The binder covers a mostly helical face of its target, a bacterial STAS domain-containing protein, along with neighbouring loops. That surface mixes hydrophobic side chains with polar and charged ones.

Target sequence: MTSTSLEHEDLREDLRRIRLGGRLDMVGVGEIELRFTSLAASKPMRVLVDLTGVSFLASVGLRCIIHSARAQEQKGGRMALLVGDNTLVRSTLETVGVSDIIPVCSDEASAIDALSG

The starting antibody Fv: VH: QVQLVQSGAEVKKPGSSVKVSCKASGGTFGLHFQGWVRQAPGQGLEWVGSVLPKTGRANYARKFQGRVTITADKSSNIAYMELTSLRFEDTAVYYCARTSDELDDEWSLLSRFVFAVWGQGTTVTVSS VL: QSALTQPPSASGSPGQSVTISCTGTYNDIEEIEDVSWYQQHAGKVPKLMIFEVNKRPSGVPDRFSGSKSGNTASLTVSGLQAEDEADYYCSSFALNVARYVFGGGTKLTVL

Predicted starting complex, target first:
């Protein structure tokens, strides 16, 4: 059995890190989607979504992230994705071309920098 | 609007190879997955493989691994599918397909993998 | 065998509604997600009718609709017309491995 996790921390008043772990498939996204959307898109913020612990990223998971990123942009906020050395997730994001619309970063410092600009 | 025009029909012997071309015109090339789908007589649609022209990365259905090579030439806007060691059961119409520019929405990235536009098909007949 | 199971046939009379199912199996594609539906008339190339479960491209009449519940997608054709007689294929794109799968197809007959 795989488990899906969501943890968050406000690094600053306007900067939130959301750490996802495990499988972002139909079951896993169903478990966390409401919390994720509330944390990622309910108000204008700079949001770092940490995918370093994600073991599987399905279309439903990616769509959840993209929809929240769009909502942030519409509110004047911003989102960036941290993939670190997660080659599976990096390959998936590259295939889709996610970096065309959301910064995809290898380390937390560069993700925070992408959220500043 | 993008149009896909394929090379003409082929008659081949078992054990030989075929290379089918698919020229894209009237749209963007390089960001869209170029897929190949075949249909044997009286049968359903079967995905053979796809290539992303920007990176040259191709993916194949398991049953074709080792016999198929799918490539793209960005400078000419032509995708190719080569199938080797042809068998009787490879007799089919081979289609190329990709998404349309209308479906390529900035925030709807997954529509890039939808087969909205189809070539006319290339009949490959394998007979002795 | 296909990882997407469709009934081999379906039928209805003009003006009625017909629903065609597409169910994912536990195989190479762990779950059915972004389902597309294709219509193919005899001797013609396939035509995209539905993508992303329930979206219609331009030019597809709104009597074609898609839905998904659990691991089963459905294509509903309402106000059935003679021209709807065709083969219908579902497909799913497995994002993690960038692979497609098609269902086996459903022959829709208009009575």
């Amino acid at each position: 059995m795989t488990s899906t996790s969501l943890e968050h921390e406000d690094l600053r008043e306007d900067l939130r890190r959301i750490r996802l772990g495990g499988r972002l498939d139909m079951v896993g996204v169903g478990e966390i989607e409401l919390r994720f959307t509330s944390l990622a898109a309910s108000k204008p913020m700079r949001v770092l979504v940490d995918l370093t612990g994600v073991s599987f990223l399905a279309s439903v998971g990616l769509r959840c992230i993209i929809h929240s990123a769009r909502a942030q942009e519409q509110k004047g906020g911003r989102m960036a994705l941290l993939v670190g050395d997660n080659t599976l997730v990096r390959s998936t994001l590259e295939t889709v071309g996610v970096s065309d619309i959301i910064p995809v970063c290898s380390d937390e410092a560069s993700a925070i920098d992408a959220l500043s600009g | 609007q993008v149009q896909l025009v394929q090379s003409g029909a082929e008659v081949k012997k078992p054990g030989s190879s075929v290379k089918v071309s698919c020229k894209a015109s009237g749209g963007t090339f390089g960001l869209h997955f170029q897929g190949w789908v075949r249909q044997a007589p009286g049968q359903g649609l079967e995905w053979v493989g796809s290539v992303l022209p920007k990176t040259g990365r191709a993916n194949y259905a398991r049953k074709f691994q080792g016999r198929v090579t799918i490539t793209a030439d960005k400078s000419s806007n032509i995708a190719y599918m080569e199938l080797t060691s042809l068998r009787f059961e490879d007799t089919a119409v081979y289609y190329c397909a990709r998404t349309s520019d209308e479906l390529d929405d900035e925030w709807s990235l997954l529509s890039r993998f939808v087969f909205a536009v189809w070539g006319q098909g290339t009949t490959v007949t394998v007979s002795s | 065998q296909s990882a997407l199971t469709q009934p081999p046939s379906a039928s209805g009379s003009p003006g009625q509604s017909v629903t065609i199912s597409c169910t994912g199996t536990y195989n190479d594609i762990e779950e059915i997600e972004d389902v597309s539906w294709y219509q193919q008339h005899a001797g013609k190339v396939p035509k995209l009718m539905i993508f992303e479960v329930n979206k219609r491209p331009s030019g597809v009449p709104d009597r074609f609709s898609g839905s998904k519940s659990g691991n089963t997608a459905s294509l509903t054709v309402s106000g059935l017309q003679a021209e709807d007689e065709a083969d219908y294929y579902c497909s799913s794109f497995a994002l993690n491995v960038a692979r497609y799968v098609f269902g086996g197809g459903t022959k829709l007959t208009v009575l």

Residues are numbered sequentially along each chain, not by an antibody scheme. Every structure and outcome here is a computed prediction, and no binding has been measured. Each step mutates the incumbent, the best design so far, and is compared with it.

## Step 1: Light 30

What does light E30D do in CDR-L1?

Result: Predicted binding is about the same, and the starting design stays. Glu30 forms a salt bridge with target Arg23 and touches target Phe56. The shorter Asp keeps only the bridge, so the Phe56 contact appears dispensable.

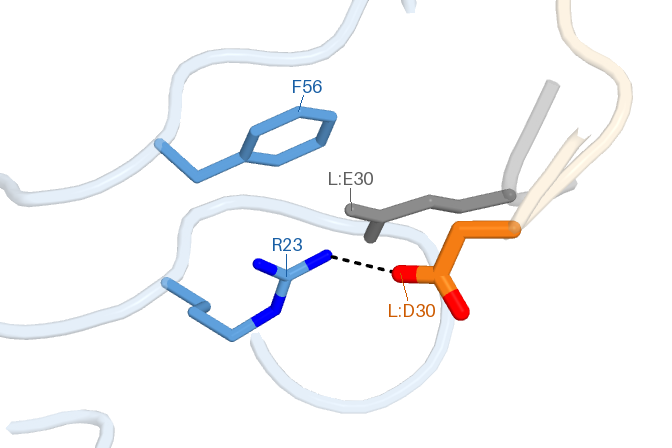
Light E30D beside target Arg23 and Phe56, with the old side chain gray, the new one orange and target residues blue. Each close-up shows one of several predicted models, with close polar atoms joined by dashes; the discussion ignores those that don't recur across predictions.

## Step 2: Heavy 107, light 31

How do heavy W107M and light E31R fare together?

Result: The modelled interaction gets weaker, and both are dropped. In CDR-H3, Trp107 spreads across target Ile66, Ala69, Arg70, Glu73 and Ile101, whereas Met reaches only Arg70. Light Arg31 turns a like-charge encounter with target Asp25 into a salt bridge and touches Phe56. However, it sits near the positive Arg23 and loses Glu31's hydrogen bond to the target Met26 backbone. Either mutation could be responsible.

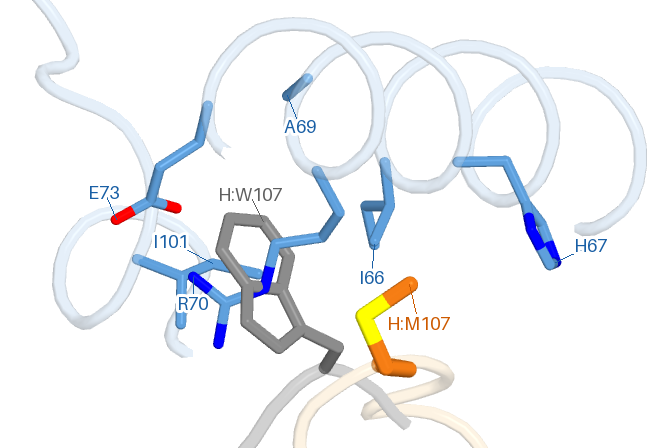
Heavy W107M with target Ile66, His67, Ala69, Arg70, Glu73 and Ile101.

## Step 3: Light 54 and 96

What follows from light N54S with light N96S?

Result: The prediction hardly moves, and the incumbent stands. Position 54 in CDR-L2 has no lasting target contact as Asn or Ser. In CDR-L3, Ser96 rests against target Phe56 just as Asn does.

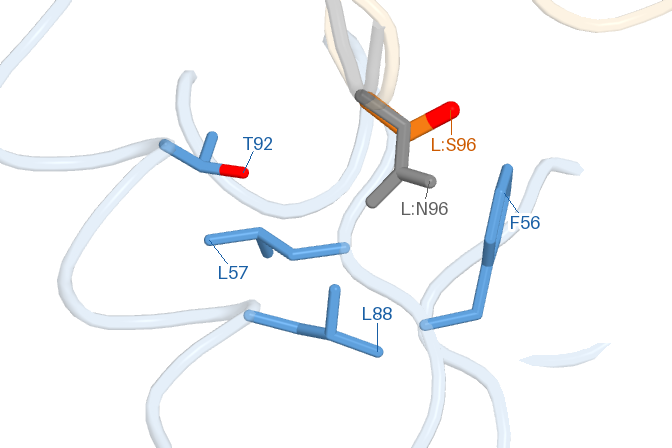
Light N96S with target Phe56, Leu57, Leu88 and Thr92.

## Step 4: Light 34

What is the effect of light D34W in CDR-L1?

Result: This design is predicted to bind worse and is set aside. Asp34 pairs with target Arg63. Trp gives up that salt bridge to lie against target Ser59 and hydrogen-bond to it, while light Glu33 loses its bond to the Ser59 backbone. The new contacts apparently cannot replace the old ones.

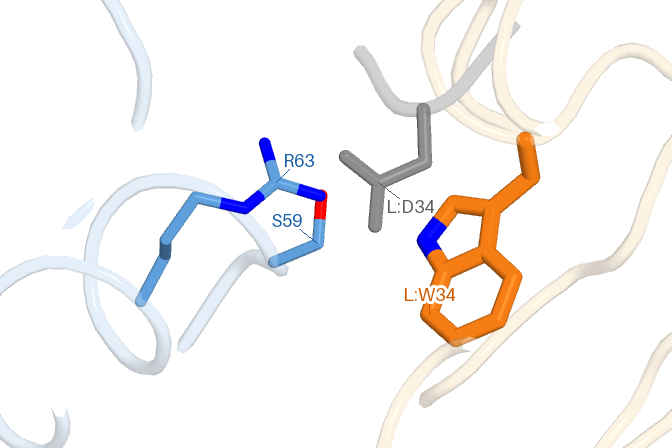
Light D34W with target Ser59 and Arg63.

## Step 5: Light 33

How does light E33S compare?

Result: The mutation is expected to hurt, so Glu stays. From CDR-L1, Glu33 lies against target Ala58 and Ser59, hydrogen-bonding to both the backbone and side chain of Ser59. Ser retains hydrogen bonding to Ser59 but loses the backbone bond and the packing. A carboxylate suits exposed backbone NH groups at the start of a helix, which may explain the preference.

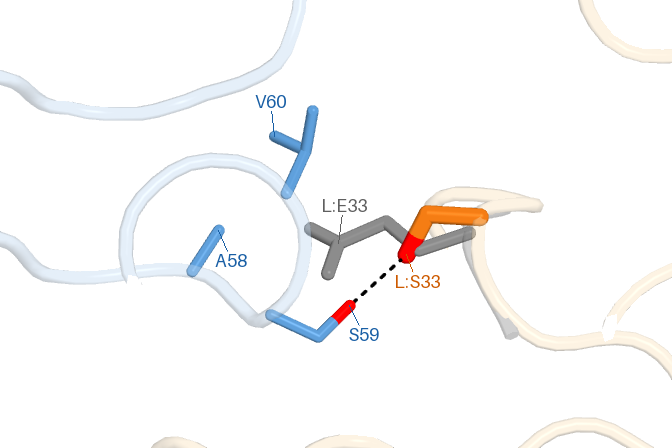
Light E33S with target Ala58, Ser59 and Val60.

## Step 6: Light 31, 34 and 95

What happens when light E31P, D34L and L95Y are combined?

Result: Modelled binding weakens, and none is kept. Pro31 loses the bond to target Met26 and makes no stable contact. Leu34 touches target Ser59 but cannot form the Arg63 salt bridge. In CDR-L3, Leu95 meets target Ser59, Leu62 and Thr92, while Tyr meets Ser59 and Val96. Heavy Leu110 also parts from Ser59. These effects cannot be separated.

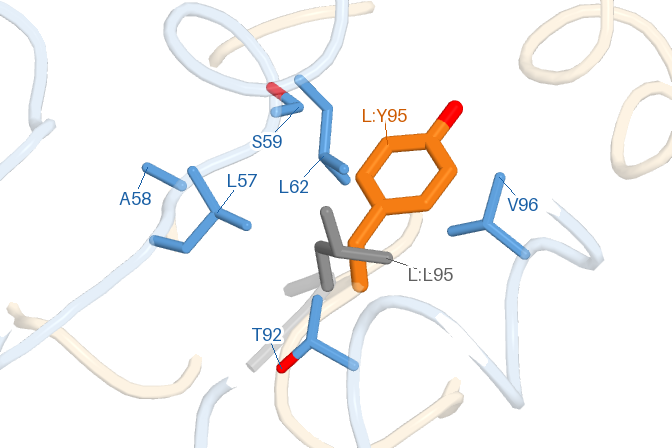
Light L95Y with target Leu57, Ala58, Ser59, Leu62, Thr92 and Val96.

## Step 7: Heavy 110

What does heavy L110W do in CDR-H3?

Result: The predicted interaction is weaker, so Leu remains. Leu110 sits against target Ser59 and Arg63. Trp keeps both, adds Leu62 and Ile66, and hydrogen-bonds to Ser59. Meanwhile, light Glu33 loses its Ala58 contact and a hydrogen bond to Ser59. The large ring probably gains its contacts at that neighbour's expense.

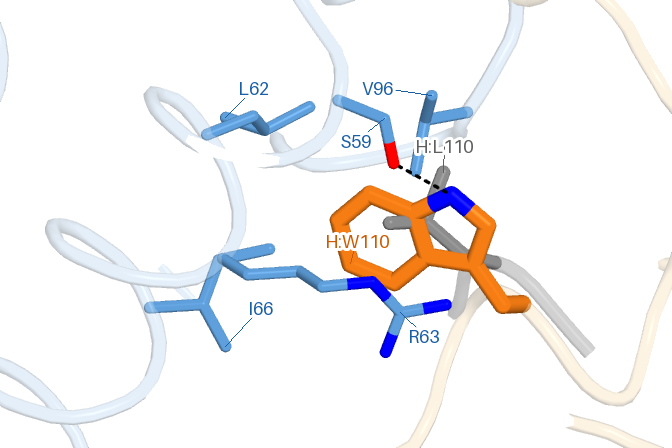
Heavy L110W with target Ser59, Leu62, Arg63, Ile66 and Val96.

## Step 8: Light 95

How does light L95D fare alone?

Result: The design is predicted to bind far worse and is discarded. Asp holds none of Leu's contacts with target Ser59, Leu62 and Thr92. Heavy Leu110 picks up target Val96, and light Val97 picks up Thr92, without making up the loss. The site likely favors a leucine-shaped hydrophobic group, and burying a charge there would be costly.

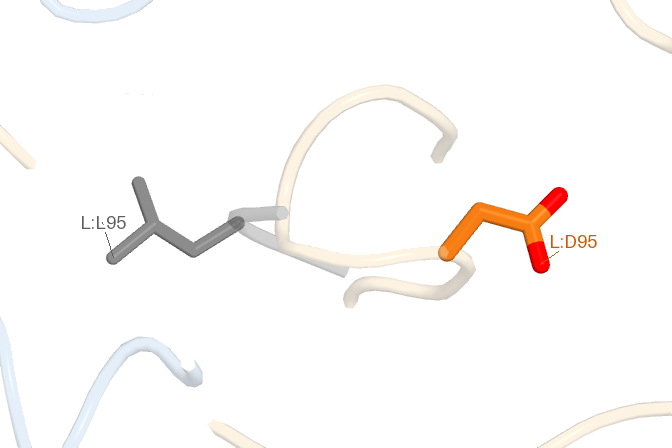
Light L95D, with the old binder overlaid on the new pose and no target residue near enough to draw.

## Step 9: Heavy 57, light 95

What comes of heavy R57L with light L95E?

Result: The modelled interaction gets much weaker, and the incumbent holds. Beforehand, Arg57 in CDR-H2 hydrogen-bonds to target Ser91, and Leu95 occupies the site beside target Leu62. The mutant's placement is too uncertain to assign contacts. An acid at 95 is a plausible cause given step 8, but heavy Leu57 may contribute.

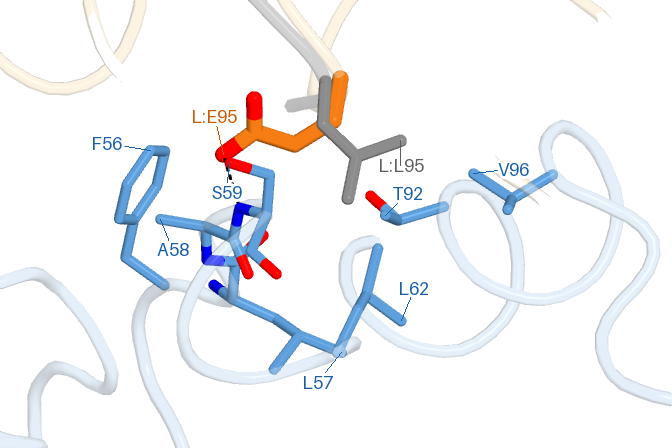
Light L95E with target Phe56, Leu57, Ala58, Ser59, Leu62, Thr92 and Val96.

## Step 10: Heavy 31, light 96 and 98

What do heavy L31I, light N96S and light A98I do together?

Result: The combination is expected to help and becomes the incumbent. Heavy 31 in CDR-H1 has no persistent target contact either way. Light 96 still meets target Phe56, and light 98 in CDR-L3 only grazes target Thr95 as Ala or Ile. The contacts do not explain the gain, and no single mutation can be credited.

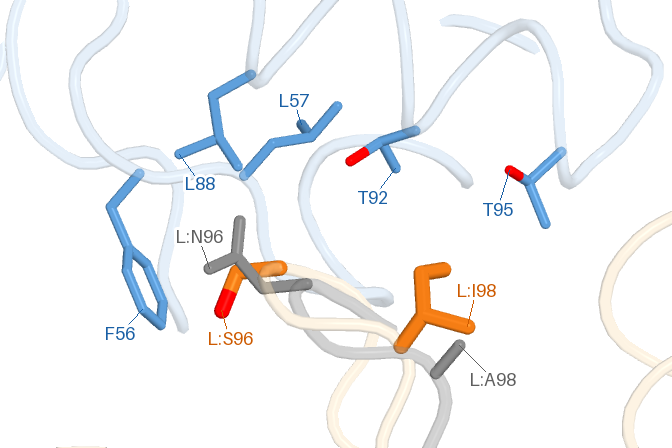
Light N96S and A98I with target Phe56, Leu57, Leu88, Thr92 and Thr95.

## Step 11: Heavy 109

What is the effect of heavy L109P in CDR-H3?

Result: The modelled interaction gets stronger, and Pro is carried forward. In the incumbent, Leu109 touches target Val96, Val98 and Ile101; Pro touches Ile66 and Val96. Along the loop, heavy Glu106 gains target Ile101, Trp107 gains Ile66 and Leu110 gains Leu62, although heavy Arg112 loses a salt bridge to target Asp100. Proline restricts the backbone and may settle the loop against this hydrophobic patch.

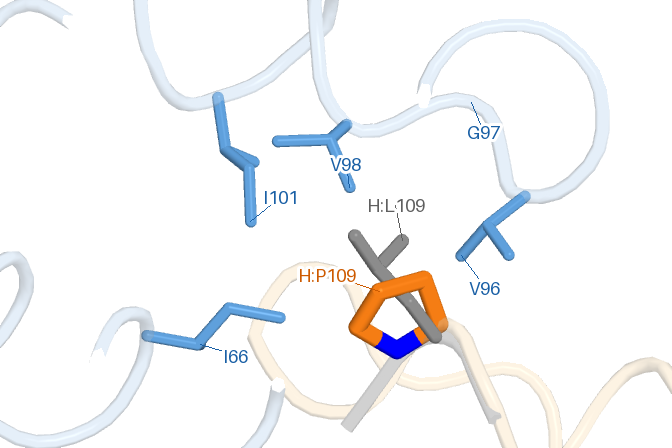
Heavy L109P with target Ile66, Val96, Gly97, Val98 and Ile101.

## Step 12: Light 98

How does light I98M compare?

Result: Predicted binding is essentially unchanged, so Ile stays. Ile98 now rests on target Thr95, and Met does likewise, though heavy Phe113 loses its own Thr95 contact. Either hydrophobic side chain seems acceptable.

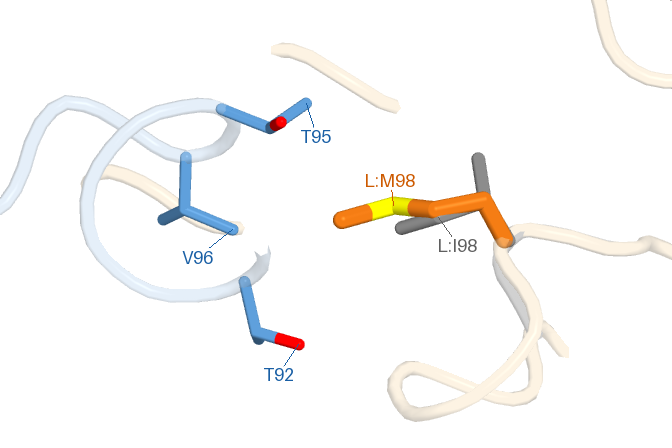
Light I98M with target Thr92, Thr95 and Val96.

## Step 13: Heavy 57 and 111

What follows from heavy R57K with heavy S111L?

Result: This design is predicted to bind better and replaces the incumbent. Arg57 no longer has a stable contact by this stage, whereas Lys hydrogen-bonds to target Ser91. Position 111 in CDR-H3 has no lasting contact as Ser or Leu. Heavy Leu52 takes over from heavy Phe33 at target Thr95, and light Asp34 gains a hydrogen bond to target Ser59. The restored Ser91 bond may matter, but neither mutation is tested alone.

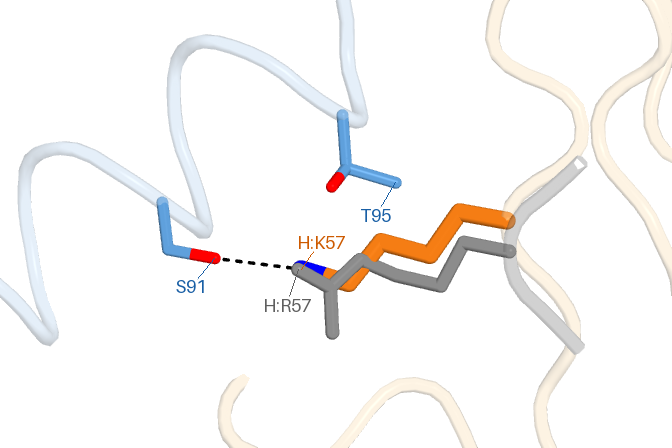
Heavy R57K with target Ser91 and Thr95.

## Step 14: Light 34 and 96

What happens with light D34Y and light S96D?

Result: Modelled binding becomes much weaker, and neither is adopted. Tyr34 lies against target Ser59 and Arg63 but lacks Asp's hydrogen bond and salt bridge to them. Asp96, like Ser, touches target Phe56. Light Glu31 gains bonds to Ser59 and heavy Phe33 regains target Thr95, but light Glu30 loses target Arg23, light Glu33 loses Ala58 and heavy Phe113 loses Thr95. Removing Asp34 fits steps 4 and 6, though a charge beside Phe56 could also cost.

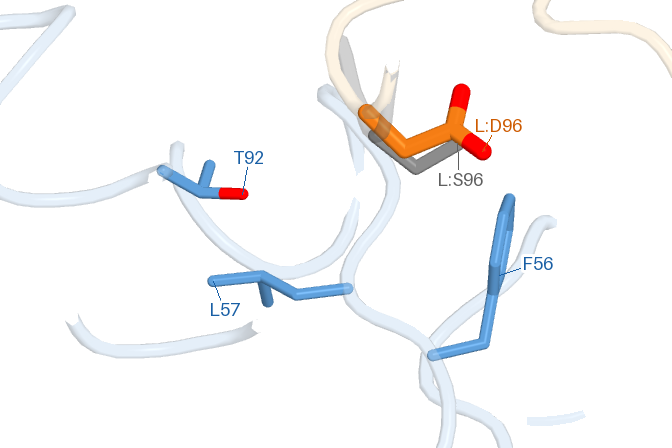
Light S96D with target Phe56, Leu57 and Thr92.

## What the target favors

The best design is that of step 13, with heavy L31I, R57K, L109P and S111L and light N96S and A98I. It is predicted to bind far better than the start, with a confidently modelled interface.

Its sequence: VH: QVQLVQSGAEVKKPGSSVKVSCKASGGTFGIHFQGWVRQAPGQGLEWVGSVLPKTGKANYARKFQGRVTITADKSSNIAYMELTSLRFEDTAVYYCARTSDELDDEWSPLLRFVFAVWGQGTTVTVSS VL: QSALTQPPSASGSPGQSVTISCTGTYNDIEEIEDVSWYQQHAGKVPKLMIFEVNKRPSGVPDRFSGSKSGNTASLTVSGLQAEDEADYYCSSFALSVIRYVFGGGTKLTVL

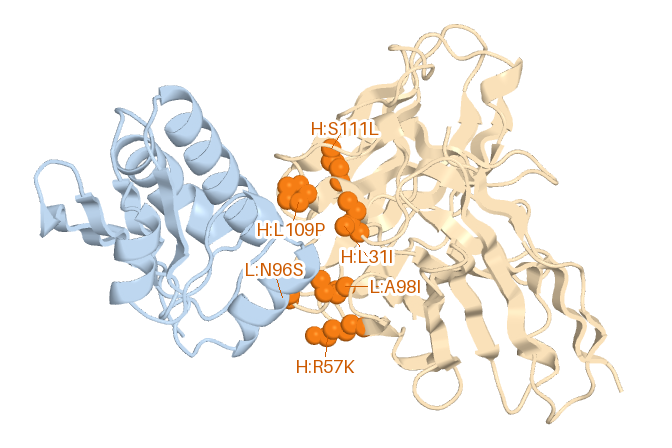
The whole final complex, with the target pale blue, the binder pale orange and side chains that differ from the start as orange spheres.

The predictions favor hydrophobic coverage of target Leu62, Ile66, Thr92, Thr95, Val96 and Ile101. Leu at light 95, Pro at heavy 109 and Leu at heavy 110 have the most direct support. The broad ring of heavy Trp107 and the bond from heavy Lys57 to target Ser91 also look useful, though the evidence comes from combined mutations.

Around the polar part of the site, the predictions favor light-chain acids: Glu33 for target Ser59, Asp34 for Ser59 and Arg63, and Glu or Asp at 30 for Arg23. Light 96 tolerates Asn or Ser, and light 98 Ile or Met.

They argue against an acid at light 95, shortening light Glu33 to Ser, replacing light Asp34 with a large uncharged residue, and enlarging heavy Leu110 to Trp. Extra contacts from one side chain may not pay when its neighbours lose theirs.